Side-chain swaps in a nanobody designed against a DUF5071 protein

The target was a DUF5071 domain-containing protein from Lachnospiraceae, possibly a single domain of it. Its site was largely helical, with exposed hydrophobic side chains among charged ones and a short loop between helices.

Target sequence: MLKDIFCMLDEDNDKKTQNKGIEMAKIIQDISPFLQPVEPQFNKNIWHNCAVIICNRSDKQLEAYLDRILEWLQDMNWPGAFLVSERLENFSGELLLPHFLKAIKICLDQADEAWLDNLSLLIKNKELSLMLDETLYKELKVRYNDCWTPKI

Starting nanobody: QVQLVESGGGLVQPGGSLRLSCAASGSIFGFNSMGWYRQAPGKQRELVAHIYGRGGIKYADSVKGRFTISRDNAKNTVYLQMNSLKPEDTAVYYCNEEPSLWELLLLLGGEPETSWGQGTQVTVSS

Computed backbone of the complex, before any changes:
Amino acid sequence: MLKDIFCMLDEDNDKKTQNKGIEMAKIIQDISPFLQPVEPQFNKNIWHNCAVIICNRSDKQLEAYLDRILEWLQDMNWPGAFLVSERLENFSGELLLPHFLKAIKICLDQADEAWLDNLSLLIKNKELSLMLDETLYKELKVRYNDCWTPKI
Amino acid sequence: QVQLVESGGGLVQPGGSLRLSCAASGSIFGFNSMGWYRQAPGKQRELVAHIYGRGGIKYADSVKGRFTISRDNAKNTVYLQMNSLKPEDTAVYYCNEEPSLWELLLLLGGEPETSWGQGTQVTVSS
Repeated sequence: MLKDIFCMLDEDNDKKTQNKGIEMAKIIQDISPFLQPVEPQFNKNIWHNCAVIICNRSDKQLEAYLDRILEWLQDMNWPGAFLVSERLENFSGELLLPHFLKAIKICLDQADEAWLDNLSLLIKNKELSLMLDETLYKELKVRYNDCWTPKI
Repeated sequence: QVQLVESGGGLVQPGGSLRLSCAASGSIFGFNSMGWYRQAPGKQRELVAHIYGRGGIKYADSVKGRFTISRDNAKNTVYLQMNSLKPEDTAVYYCNEEPSLWELLLLLGGEPETSWGQGTQVTVSS
């Protein structure tokens, strides 16, 4: 079943086939196979539709996978990354906060400026932003303005 | 060092109300996060209410709808309004202040320093 779903999710297929794969994935309880699958035969061609599948799940279903979901934002050119960021914009701030802080600490420890810039997208999450202190919020806001807002 | 002084505890009948205050003084890196915790005899200290630096609030399920946390930044004071008190709310109530999240993220190898008050007794009894 999972192999058949992955074959359908490939963006090289027509949209009817891709949508059938997404519909079939709704019955899969364990979502971990859809988190940026590293399958040589599919490459990244299934990642966008995997992100659609992930983003349709509830906060409760996704909570255990938040660290891996945040890793999807390491490169916003990765298929599905903006879908994931939009999904996290509406995530429970209480559930997201500890994982968000963990990802930021990894960025600081490893000097991963690109991932930190990308994580700044999540200041659009209103509940999360109210849970940050003013210093952390201002740091992320500067990055957000520099990276993600139109220059006028 | 931040100094925290709780007040407003006392003896009250079930269904009654109390307002706890926590006045903060001393050197701090802004007023980031403050919380109220409680410890009943023989039990672990548990979260009651928390107010984050930008105004987000979290309550324990057992107090939602009955307790309200608030903050007056001009007075460096956090309040806990406790309504509809029950005997199971009987405990010593502690205020705490957590260091800035930004400072915690930047610290390497250091222990975060959490400030606690001395506590104020709340007793709910017939």

All structures and outcomes here came from prediction, and none from experiment. Numbering runs sequentially along each chain, not by an antibody scheme. Swaps were made in the binder, each time in the best design so far, called the incumbent.

At the start, the binder's CDR2 lay against target E94, L97 and the stretch around L130. Its CDR3 hydrogen-bonded to target D133 and rested on the helical surface around target L101 and L136.

With G56Y in CDR2, the binder was predicted to far outperform the starting design. Glycine had offered only a backbone hydrogen bond to target L130. Tyrosine kept it, packed against target E94, E127, L130 and M131, and hydrogen-bonded to E94, although binder Y52 lost touch with target L97. A ring with a polar tip probably suited this mix of hydrophobic and acidic groups. This design became the incumbent.

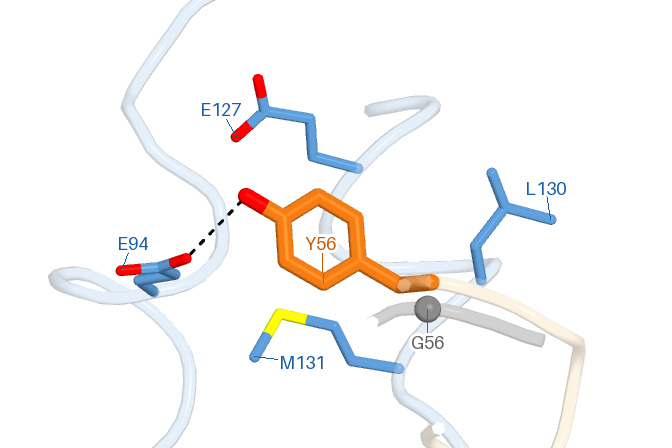
G56Y with target E94, E127, L130 and M131, showing the old side chain in gray, the new in orange and target residues in blue. Each close-up shows one of several predicted models, with close polar atoms joined by dashes; some don't hold up in repeat predictions, and the text doesn't count them.

In the F31W variant, predicted binding was about as strong as in the incumbent. In CDR1, phenylalanine had grazed target D133, whereas tryptophan leaned on E134. The backbone of binder L107 also gained a hydrogen bond to target K105. Neither addition brought a clear benefit, and F31 stayed.

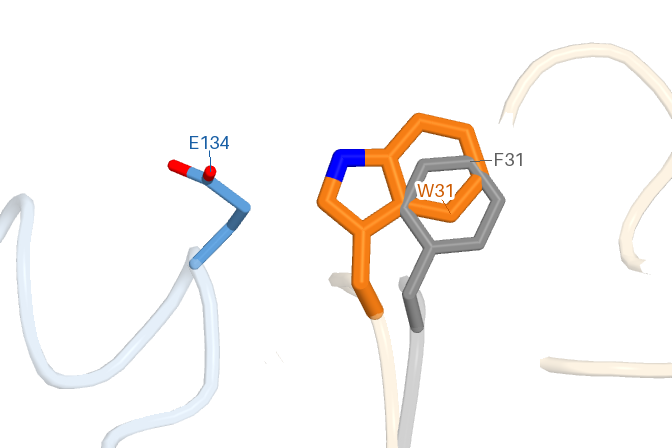
F31W with target E134.

W102R, in CDR3, made for a far worse binder in the prediction. Tryptophan had covered target T135, L136 and E139. Arginine kept the T135 contact and the backbone bond to D133, and formed a salt bridge with E139, but left L136, as did binder L101. An exposed ion pair was apparently a poor trade for hydrophobic cover, so W102 remained.

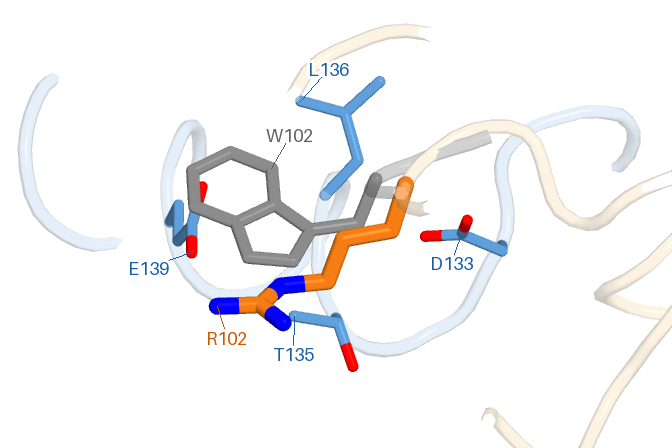
W102R with target D133, T135, L136 and E139.

Under L107S and L108H together, the modelled interface became stronger. Binder L107 had only brushed target K105, but the backbones of S107 and of binder L105 now hydrogen-bonded to that lysine. Binder position 108 had no lasting contact before or after. Replacing these leucines with polar residues may have let CDR3 settle closer, though their effects were not separated. Both were carried forward.

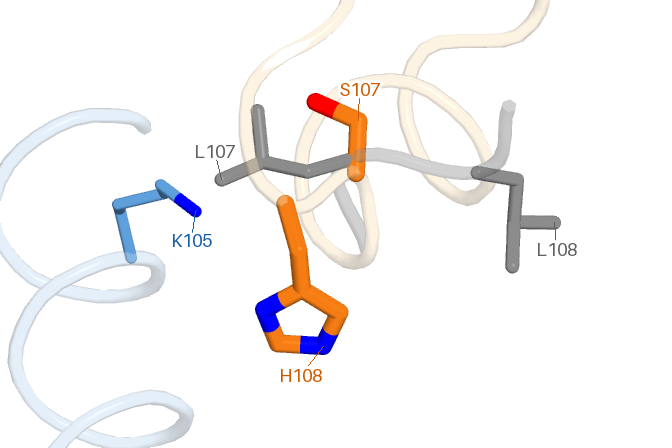
L107S and L108H with target K105.

With Y52F, G53V and R54L in CDR2, the target was predicted to be engaged far worse than by the incumbent. F52 still met target M131, and V53, like glycine, made only glancing contact. Leucine kept some of the packing of R54 but lost its salt bridge to target E134, its hydrogen bond to the S129 backbone and its backbone pairing with L130 and L132. Binder G55 also lost its bond to L130. The broken polar network was the likely cost, but no one swap could be blamed. None was kept.

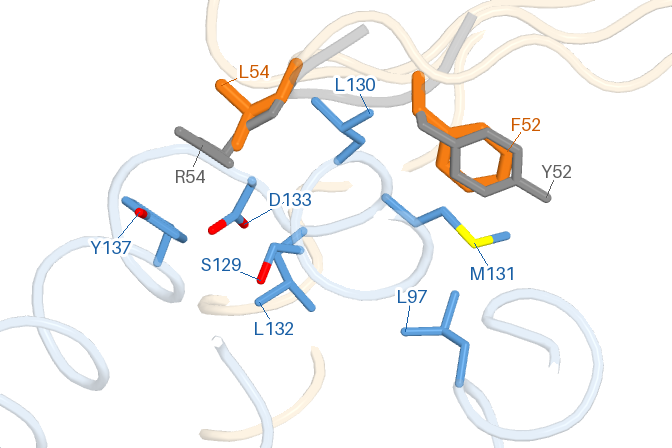
R54L and Y52F with target L97, S129, L130, M131, L132, D133 and Y137.

Carrying Y56G, S107G and H108L, the binder fell far short of the incumbent in the prediction. Position 56 was left with only its backbone bond to target L130, and CDR3 lost its backbone bonds to target K105. The contacts added by the earlier improvements were thus undone, and the incumbent stood.

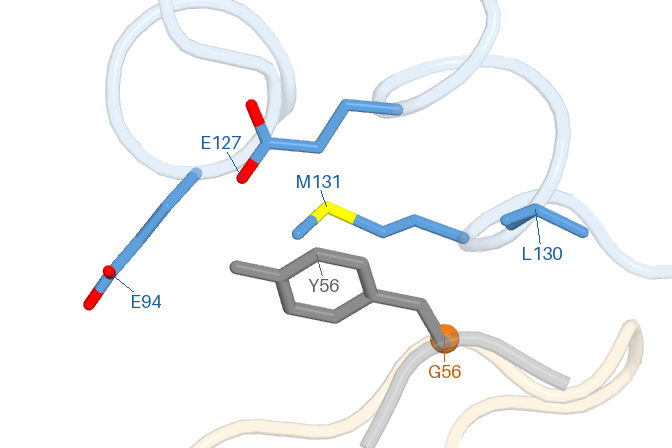
Y56G with target E94, E127, L130 and M131.

In the variant with Y56I, S100L and L101Y, computed binding was far weaker. The swaps removed the ring that reached target E94, the hydroxyl that bonded to D133 and the leucine lying among target L101, L132 and L136. No reliable placement of the binder emerged, so there were no new contacts to apportion the loss. The design was dropped.

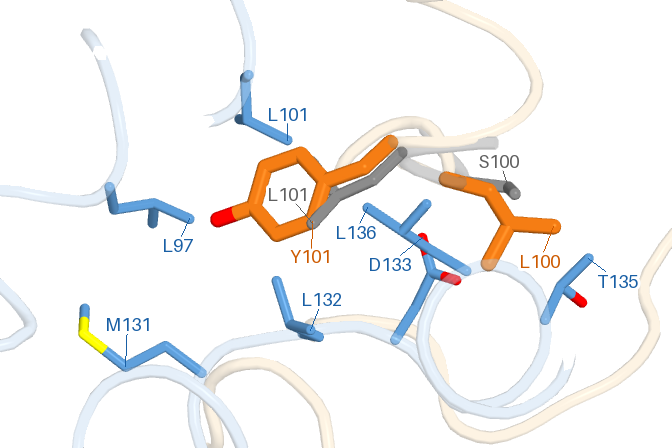
L101Y and S100L with target L97, L101, M131, L132, D133, T135 and L136.

Y56R, S100T and T114V together gave what was predicted to be a far worse binder. Y56 and S100 had hydrogen-bonded to target E94 and D133, respectively, while T114 in CDR3 had made no persistent contact. The docking was again too uncertain to explain the result, and the incumbent was retained.

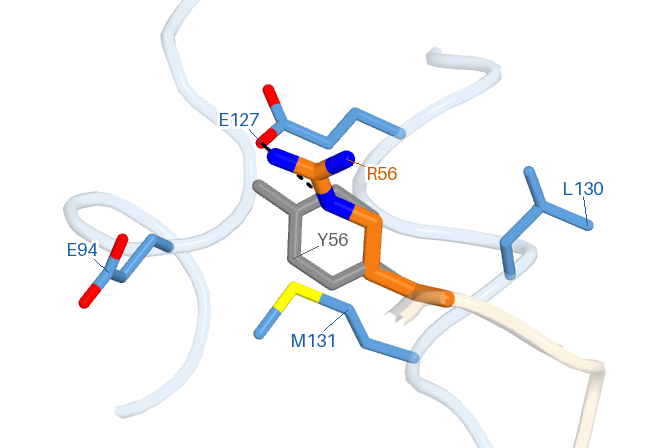
Y56R with target E94, E127, L130 and M131.

Under Y56F, L101G and L106P, the predicted interface became much weaker. F56 still packed on target E127, L130 and M131 but, lacking a hydroxyl, gave up E94. G101 hardly reached the surface that leucine had covered. Binder S100 lost its bond to target D133, and W102 slipped off L136 and E139. New packing of P106 on target L108, and of binder L104 on target L101, did not compensate. Emptying position 101 plausibly loosened CDR3, though that swap was not isolated. All were discarded.

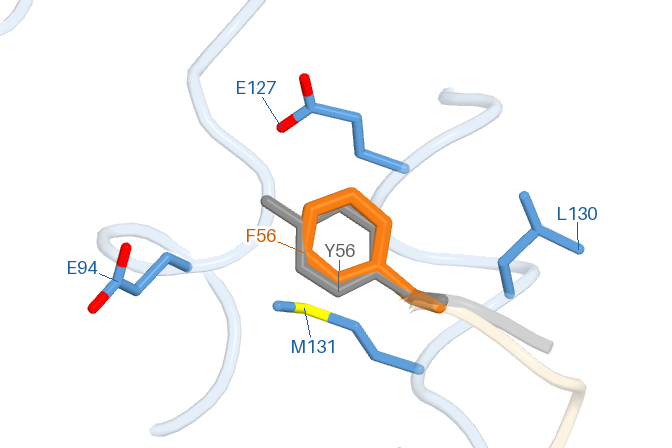
Y56F with target E94, E127, L130 and M131.

With W102N, the modelled binder engaged the target worse than the incumbent did. Tryptophan had here spanned target L108, T135, L136 and E139, whereas asparagine reached only T135, and binder S100 lost its bond to D133. As with arginine, the result suggested a need for a broad hydrophobic face. W102 was kept.

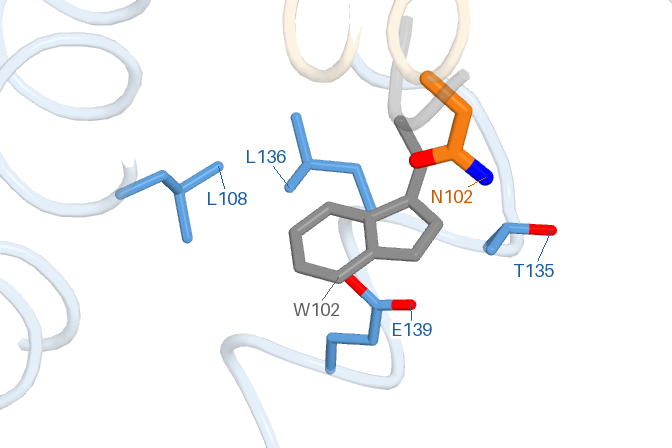
W102N with target L108, T135, L136 and E139.

With S33D and Y56H in place, the binder was predicted to underperform the incumbent. In CDR1, D33 skimmed target M131, where serine had made no regular contact. Histidine preserved most of the tyrosine's contacts, including the hydrogen bond to target E94, but no longer packed on that residue, and binder K58 lost its salt bridge to it. Either the smaller ring or an added negative charge near an acidic site could have been responsible. Neither swap was adopted.

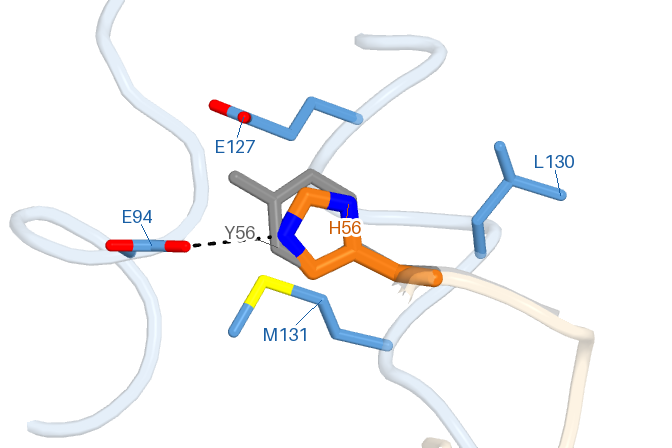
Y56H with target E94, E127, L130 and M131.

In the variant carrying only Y56R, predicted binding was weaker than in the incumbent. Arginine still lay along target E127, L130 and M131 and added a salt bridge to E127, but abandoned E94. Opposite charge seemed to be worth less than a rigid ring reaching E94, and Y56 stayed. The loss was milder than when S100T and T114V accompanied it, implying that one or both had done further harm.

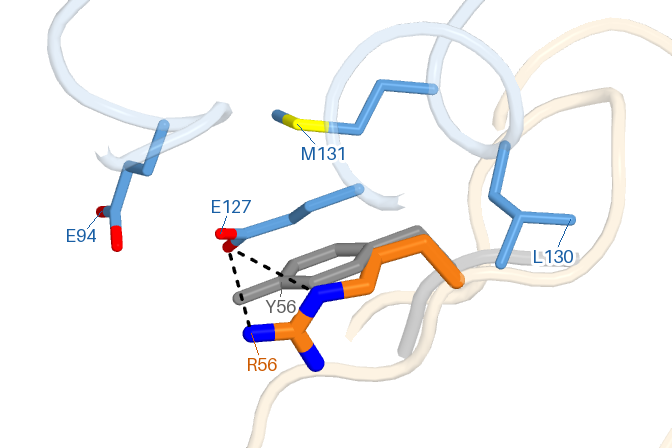
Y56R with target E94, E127, L130 and M131.

F31G, L101Y and L106V together made for a better binder in the prediction. Y101 kept the backbone bond to target D133 and the packing on target L101 and L132, and reached L97 while giving up close contact with D133 and L136. G31 only grazed target D133 and E134, V106 lost a faint contact with target L108, and binder S100 now packed against D133 without a hydrogen bond. Extending a ring across the target's leucines was a plausible source of the gain, but was not tested alone. Y101 had also appeared in a far poorer design, so its partners evidently mattered. All three swaps entered the incumbent.

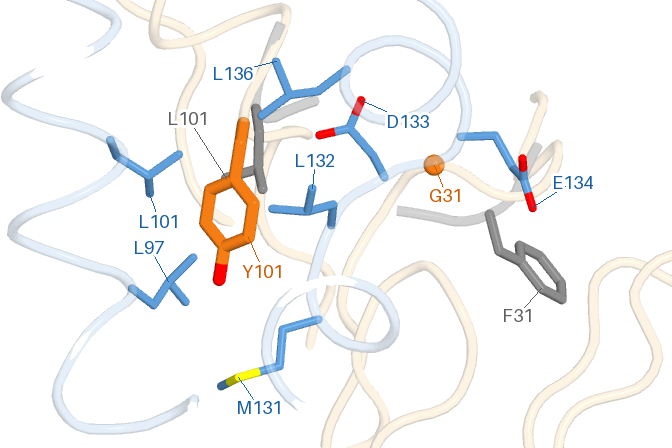
L101Y and F31G with target L97, L101, M131, L132, D133, E134 and L136.

Under Y101F, the computed interface became neither clearly stronger nor weaker. Phenylalanine reproduced the packing on target L97, L101 and L132 and the backbone bond to D133. The hydroxyl therefore looked dispensable on this hydrophobic patch. Y101 was retained.

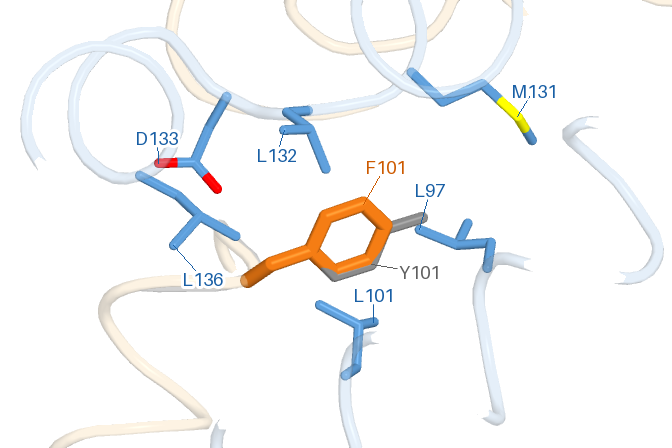
Y101F with target L97, L101, M131, L132, D133 and L136.

With Y52I and G53Y, predicted engagement of the target was far worse. I52 still touched target M131, but Y53 found no stable contact where glycine had sat lightly against target L130 through D133. The unchanged binder R54 lost its backbone bonds to L130 and L132 and its packing on E134. As in the design containing G53V, a side chain at 53 may have pushed CDR2 out of position, although position 52 changed both times. The swaps were dropped.

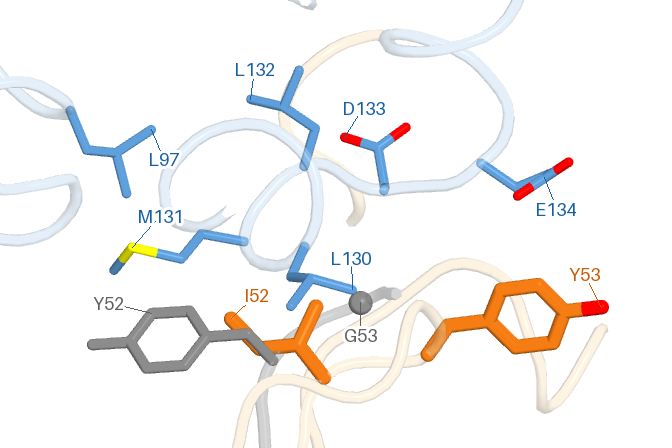
Y52I and G53Y with target L97, L130, M131, L132, D133 and E134.

With Y101D in place, the modelled binder underperformed the incumbent. Aspartate lost target L97 and L132, though it kept target L101, touched L136 and added a hydrogen bond to the D133 backbone. It also placed a negative charge close to that of D133, and binder L105 lost its bond to target K105. Repulsion and reduced hydrophobic cover probably outweighed the new bond, so Y101 remained.

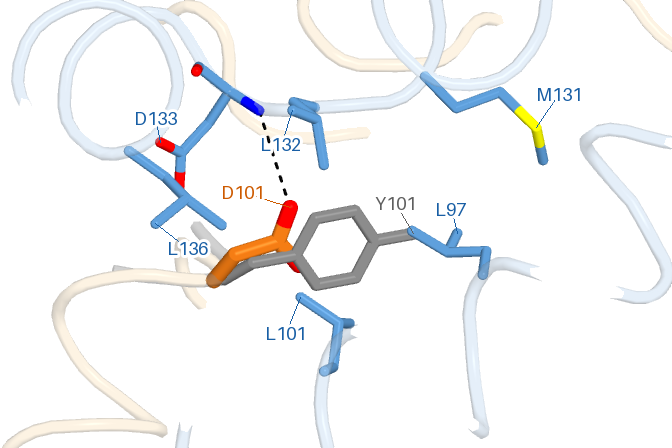
Y101D with target L97, L101, M131, L132, D133 and L136.

In the G30E variant, binding was predicted to be about as strong as in the incumbent. Neither residue at this CDR1 position made sustained contact with the target, consistent with the lack of effect. G30 was kept.

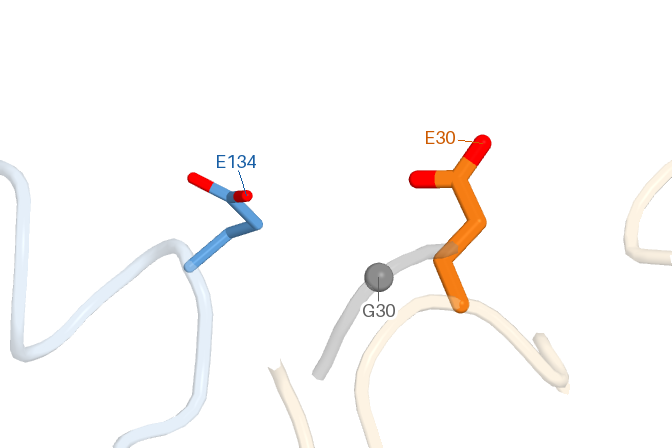
G30E with target E134.

The best design overall carried F31G, G56Y, L101Y, L106V, L107S and L108H. It was predicted to bind far better than the start, with a confidently modelled interface.

Final nanobody: QVQLVESGGGLVQPGGSLRLSCAASGSIFGGNSMGWYRQAPGKQRELVAHIYGRGYIKYADSVKGRFTISRDNAKNTVYLQMNSLKPEDTAVYYCNEEPSYWELLVSHGGEPETSWGQGTQVTVSS

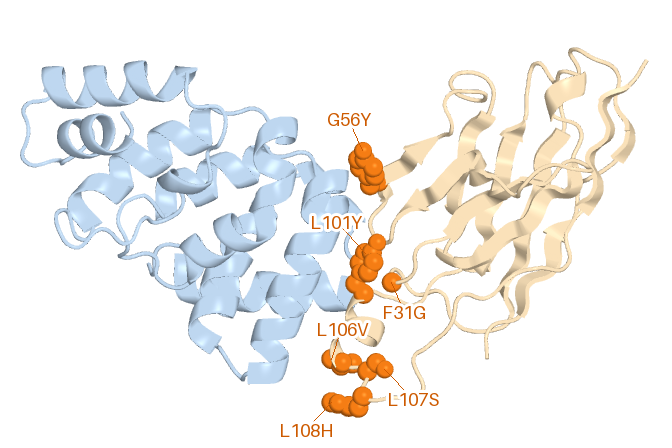
The whole final complex, with the target in pale blue, the binder in pale orange and side chains that differ from the start as orange spheres.

The predictions favored a binder that covered the target's hydrophobic patches with rings while hydrogen-bonding along the stretch from S129 to D133. In CDR2, position 56 did best with tyrosine, packed on target L130 and M131 and bonded to E94, with which binder K58 formed a salt bridge. Binder Y52, G53 and R54 were best left intact, preserving the backbone pairing and the salt bridge to target E134. In CDR3, the predictions favored tyrosine or phenylalanine at 101 over target L97, L101 and L132, and tryptophan at 102 over L136, with both backbones bonded to D133. Binder L105 supplied further packing around target I104 and K105, and polar residues at 107 and 108 helped as a pair. Binder positions 30 and 31 appeared tolerant. The changes to avoid were trading the rings at 56 or 102 for salt bridges, shrinking 102, placing an acid at 101 beside target D133 and, less certainly, adding bulk at 53.